The surface this binder covers lies on UPF0102 protein D6702_04340, from a Planctomycetota bacterium. It has two main parts: an exposed strand, running from R106 to E114, and a neighboring helix that presents F13, W17, D20 and T21. The loop residues P44 and E64 sit at the margins.

Target sequence: MRDPRSGRRAEAFVARWLADTGWRLLARNLRTPYGEIDLLAVDPGGELVVVEVKARHPLSWLREEDALRPRQRARLGRALEWAAARRRWQGAMRVDLAAVELEGGRPRALAWFEDVETPAE

The binder is a 64-residue minibinder, and it serves as the first reference.

Starting binder sequence: GKEEEEYKVEGVKPEEVNKVLEEIKEKAKKELGKAKVTLKVIKLEYDPETGDPKVTLIVKVRKV

Every structure here is a computed model, and every effect on binding is an estimate from such models; none has been tested at the bench.

The binder's second strand lies alongside the target strand. The backbones of T38, K40, I42 and L44 hydrogen-bond with E114, W112, L110 and R108 of the target. Between these anchors, L39 packs against F113, V41 against A111, K43 against A109 and Y46 against R106. I42 also reaches across to W17 on the target helix. The binder's first helix lies near that target helix but touches it only lightly, through V17.

## Variant 1: V17D, K36E, K43P, L44M

As a result of these four mutations, affinity is predicted to decrease, so the reference stays as it is. In the reference, V17 on helix 1 brushes W17 of the target, K36 in the loop sits near E114, and K43 and L44 on strand 2 pack on A109 and R108. With the mutations, the model no longer settles on a trustworthy placement for the binder, so there are no new contacts to interpret. Proline lacks the backbone N–H that strands use for pairing, so K43P may disturb strand 2, but the four mutations cannot be separated.

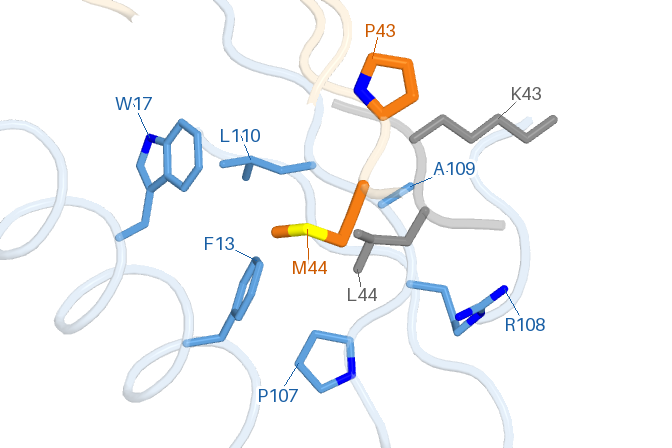
L44M and K43P beside target residues F13, W17, P107, R108, A109 and L110, with the old side chains in gray, the new ones in orange and the target in blue. Dashes in these pictures mark polar contacts in a single prediction; the text goes by what most predictions agree on, which may be fewer bonds.

## Variant 2: I42N, L44F, Y46F, R62F

Evaluated together, these mutations give a binder predicted to bind about as strongly as the reference, which is kept. On strand 2, N42 keeps its backbone pairing with L110 and its contact with W17 but loses the side-chain packing on L110. F44 spreads much further than L44 did, reaching F13, W17, R108, A109 and L110. F46 still packs on R106, and position 62 on strand 3 has no steady target contact before or after. The larger, greasy F44 may offset the polar N42, though nothing here isolates either one.

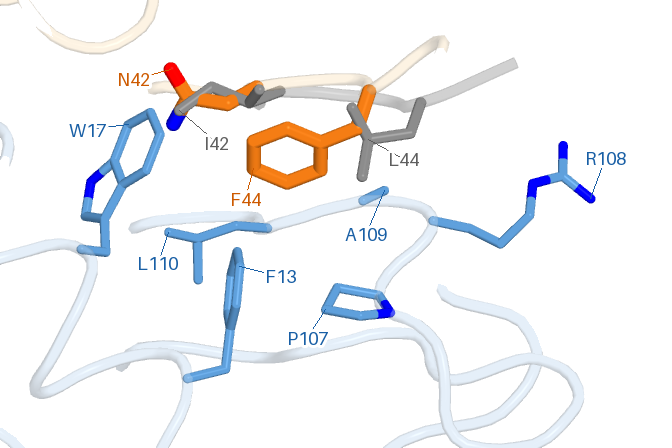
L44F and I42N beside target residues F13, W17, P107, R108, A109 and L110.

## Variant 3: V37S

Predicted binding of the target after V37S remains comparable, and the reference does not change. V37 sits in the loop before strand 2 and only grazes E114. Serine hydrogen-bonds to E114 instead, and N18 on helix 1 now packs on T21. A small polar side chain suits an acidic neighbor, but the modeled gain in contacts brings no clear gain in predicted affinity.

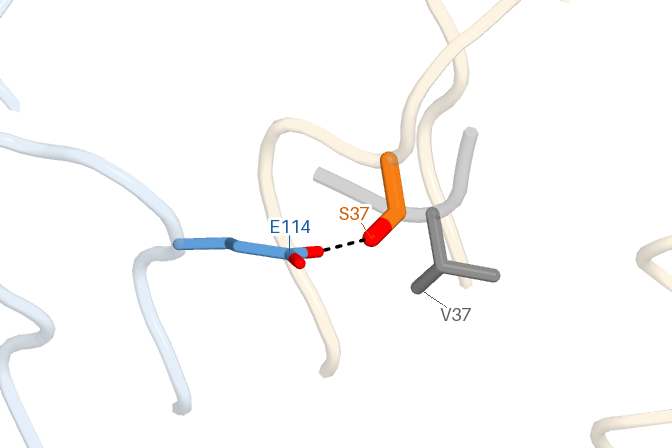
V37S beside target residue E114.

## Variant 4: I42L

Relative to the reference, I42L is predicted to bind about the same, and it is not carried forward. Residue 42 sits mid-strand, facing W17 and L110. Leucine packs on both, as isoleucine does, and the backbone pairing with L110 is intact. The two side chains are equally greasy and equal in size, which may be why the exchange is neutral.

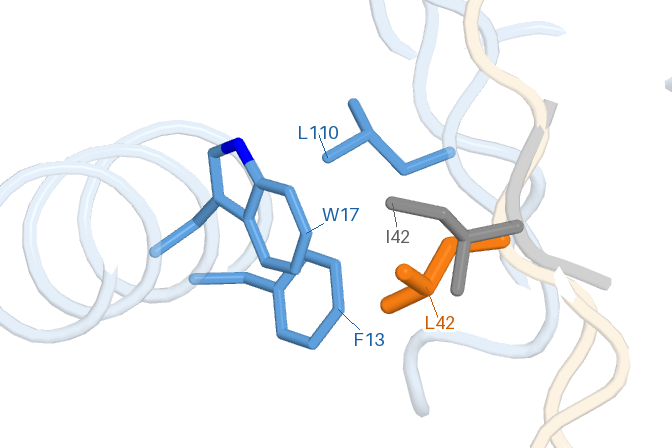
I42L beside target residues F13, W17 and L110.

## Variant 5: K40L

As a result of K40L, affinity is predicted to hold, and the reference stays. K40 on strand 2 pairs with W112 through its backbone. L40 keeps that pairing and adds side-chain packing on W112. Leucine is a natural partner for a large aromatic ring, yet the extra contact does not translate into a predicted advantage.

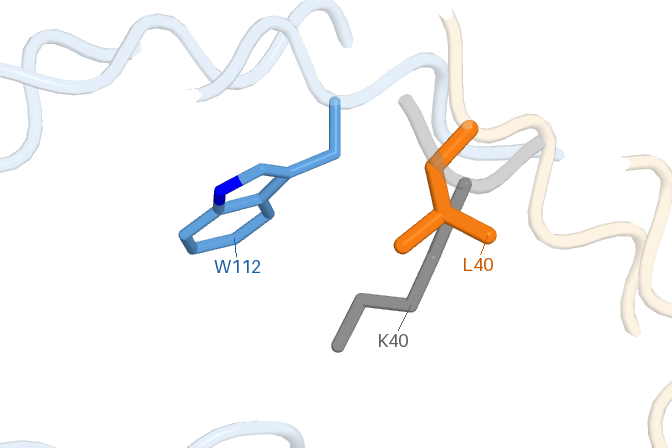
K40L beside target residue W112.

## Variant 6: P14I

Evaluated on its own, P14I gives a binder predicted to bind far more strongly than the reference, and it becomes the new reference. P14, on helix 1, makes no steady contact with the target. I14 packs on W17 and D20. Around it, V17 now packs on T21, and the side chain of Y46 hydrogen-bonds to the backbone of P107, while V41 gives up its packing on A111. The likely reason is that a greasy side chain now covers part of W17.

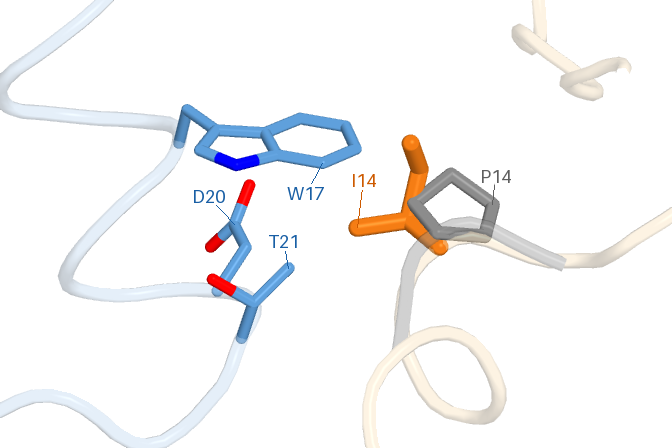
P14I beside target residues W17, D20 and T21, with the old binder laid onto the new pose.

## Variant 7: E15S, V41T

Predicted binding after E15S and V41T improves, and the pair is carried forward as the new reference. E15 on helix 1 lies near D20, and S15 has no steady target contact. On strand 2, V41 lightly touches L110 and A111, while T41 touches only L110. The contacts therefore shrink slightly and do not explain the gain. One possibility is that removing E15 relieves repulsion with the acidic D20, but the two mutations were not separated.

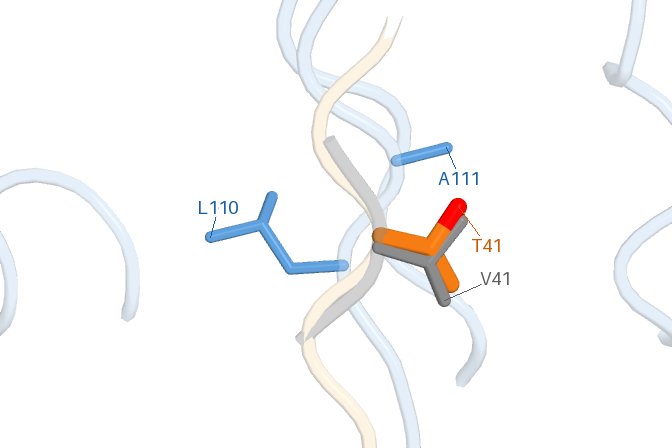
V41T beside target residues L110 and A111.

## Variant 8: V55Q

Relative to the reference, V55Q is predicted to bind less strongly, so it is dropped. V55, on strand 3, packs on W17. Q55 hydrogen-bonds to W17 instead, and L44 shifts its packing from A109 to P107. A polar side chain probably gives the broad W17 ring poorer cover than a greasy one, and the hydrogen bond does not appear to make up for it.

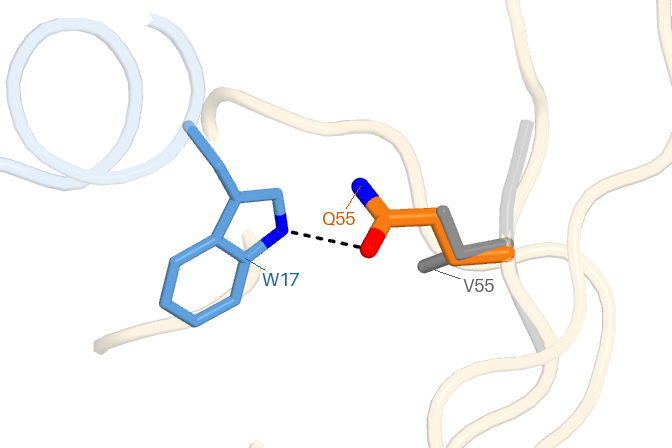
V55Q beside target residue W17.

## Variant 9: L44R

As a result of L44R, affinity is predicted to decrease sharply, and the reference remains. L44 packs on F13, R108 and A109 while its backbone pairs with R108. R44 keeps the pairing and the contact with F13 but loses the packing on R108 and A109. Elsewhere, V37 loses E114, and Y46 loses both R106 and its hydrogen bond to P107. Placing a positive charge beside the target's own R108 is a plausible cause.

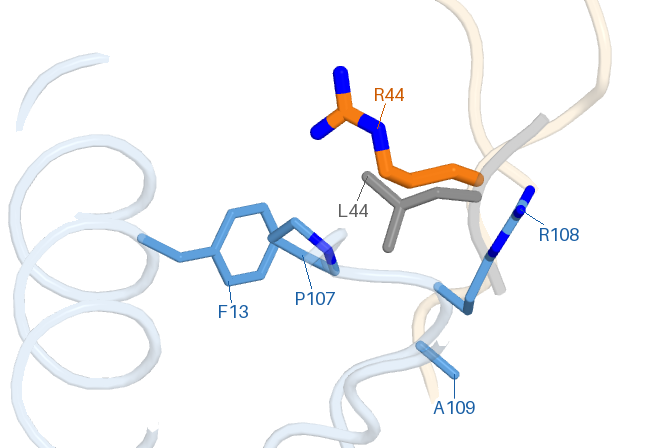
L44R beside target residues F13, P107, R108 and A109.

## Variant 10: V17L

Evaluated alone, V17L gives a binder predicted to bind far more weakly than the reference, which is retained. V17 packs on both W17 and T21, whereas L17 keeps only W17. Contacts also vanish at a distance: N18 leaves P44, and V37 and K40 leave E114. Leucine is just as greasy but larger, so the space beside W17 and T21 may be too tight for it.

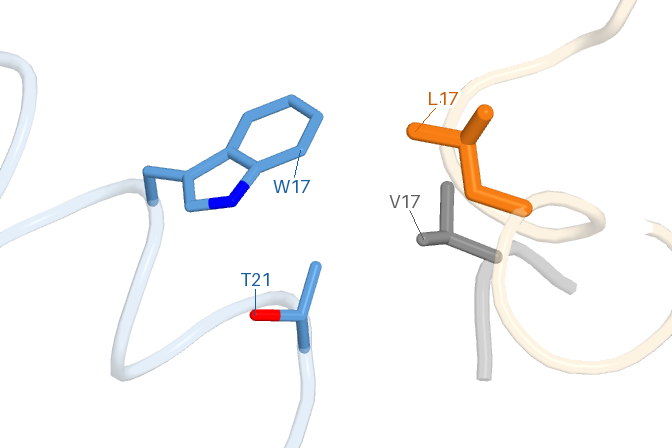
V17L beside target residues W17 and T21.

## Variant 11: K27E, A35V, T38P, K40L

Predicted binding after these four mutations improves, and all four enter the new reference. Positions 27 and 35 make no steady target contact before or after. P38, in the loop, gains a backbone hydrogen bond with E114, where T38 made only light touches. L40 keeps its backbone pairing with W112 but gives up the packing on W112 and E114 and the salt bridge with E114 that K40 had. V37 also loses E114, and V55 loses W17, while R62 forms a salt bridge with E64. This is a trade of contacts, and the gain cannot be assigned to any one mutation.

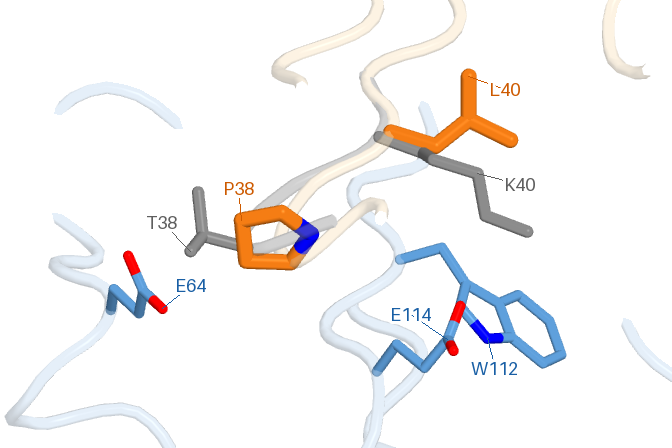
K40L and T38P beside target residues E64, W112 and E114.

## Variant 12: N18D

Relative to the reference, N18D is predicted to bind less strongly, so N18 stays. N18, on helix 1, packs on P44 in a target loop. D18 leaves P44 and packs on T21. T21 sits next to the acidic D20, so an added negative charge may be unwelcome here.

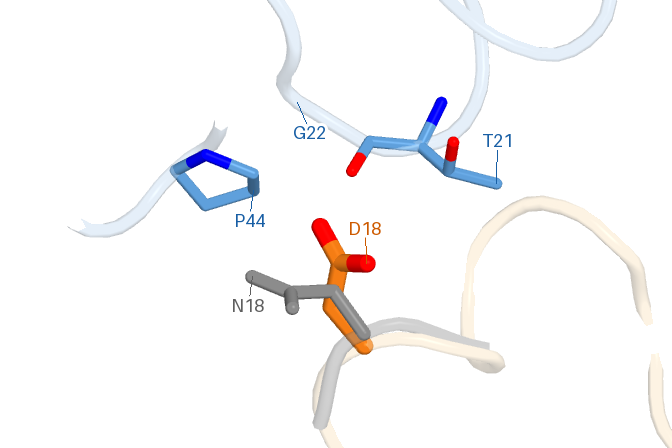
N18D beside target residues T21, G22 and P44.

## Variant 13: N18S, L39G

As a result of N18S and L39G, affinity is predicted to decrease sharply, and the reference is unchanged. S18 exchanges the packing on P44 for a side-chain hydrogen bond to the backbone of T21. L39 packs on F113, but G39, with no side chain, merely grazes W112. The salt bridge between R62 and E64 also disappears. Losing the greasy cover on F113 is a reasonable suspect, though the two mutations came together.

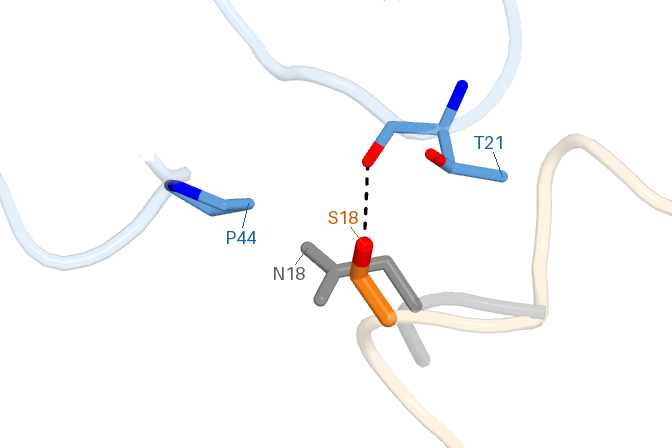
N18S beside target residues T21 and P44.

## Variant 14: V17I, K36E, P38T, L39Y

Evaluated together, these mutations give a binder predicted to bind far more weakly than the reference, which is kept. Before the change, V17 packs on W17 and T21, P38 pairs with E114 and L39 packs on F113, while K36 has no steady contact. Afterwards the model finds no dependable placement, so the new contacts cannot be read. I17 and Y39 are both larger than the residues they replace and may crowd the interface, but no single mutation can be blamed.

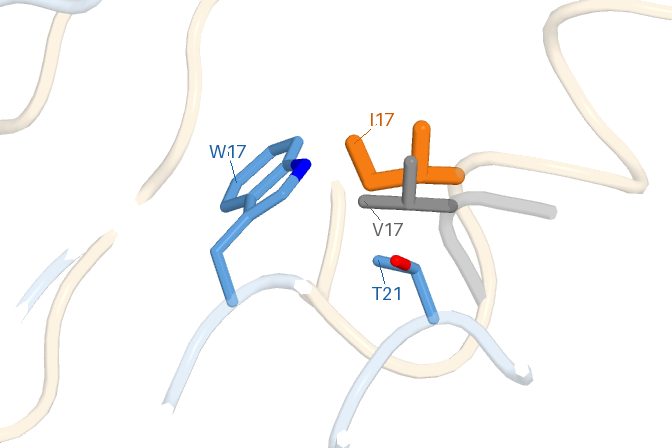
V17I beside target residues W17 and T21.

## Variant 15: I42V

Predicted binding after I42V improves, and it becomes the new reference. V42 packs on W17 and L110 and pairs with the L110 backbone, exactly as I42 did. The listed contacts do not explain the gain. Valine is slightly smaller, so an easier fit is possible, but that is a guess.

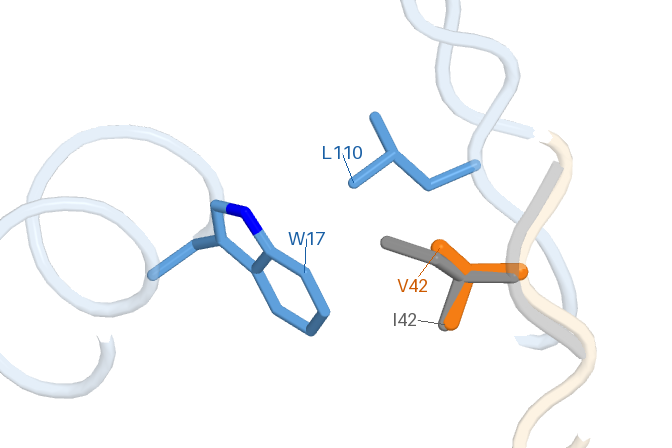
I42V beside target residues W17 and L110.

## Variant 16: Y46R

Relative to the reference, Y46R is predicted to bind about the same, so Y46 stays. Y46, near the end of strand 2, packs on R106 and hydrogen-bonds to the backbone of P107. R46 has no steady contact, as might be expected of a positive charge beside R106. I14 also loses W17, and L44 moves from A109 to P107. Given these losses, the contacts do not explain why the prediction holds level.

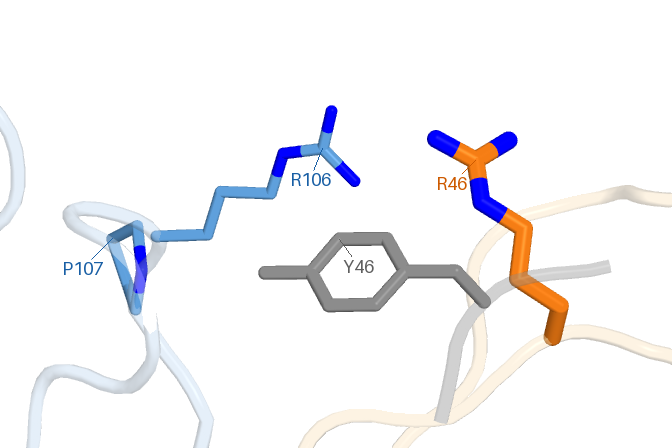
Y46R beside target residues R106 and P107.

## The best design

The best design is the reference set by I42V. It also carries P14I, E15S, V41T, K27E, A35V, T38P and K40L, and it is predicted to bind far more strongly than the starting binder.

Final binder sequence: GKEEEEYKVEGVKISEVNKVLEEIKEEAKKELGKVKVPLLTVKLEYDPETGDPKVTLIVKVRKV

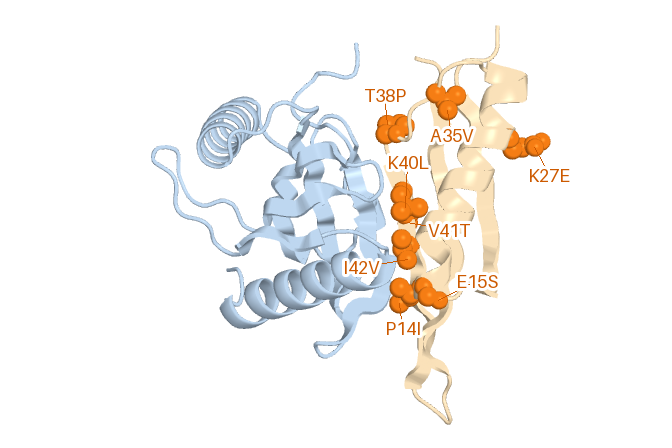
The whole final complex, with the target in pale blue, the binder in pale orange and the side chains that differ from the start as orange spheres.

## What this target wants from a binder

The predictions favor a strand that pairs with R108 to E114 and a helix that covers W17. On that helix, position 14 favors a greasy side chain such as isoleucine, the clearest single gain. Position 17 favors compact valine: leucine alone is predicted to be costly, while aspartate and isoleucine appear only in mixed variants that fared poorly. Position 18 favors asparagine over aspartate, with serine unresolved.

On the strand, position 39 seems to need leucine against F113, though glycine and tyrosine were never tried alone. Position 42 favors a compact aliphatic residue, with valine ahead of isoleucine and leucine. Position 44 favors a greasy residue and is a poor place for arginine, next to R108; phenylalanine looks tolerable in a mixed variant. Positions 40 and 46 are more forgiving. On strand 3, valine is favored over glutamine at 55, although its contact with W17 is absent from the final model, and R62 can pair with E64.

The predictions advise against positive charge beside R108, extra bulk at position 17 and polar replacements facing W17, with one caution: asparagine at 42 was tolerated in company. More contacts did not always mean stronger predicted binding.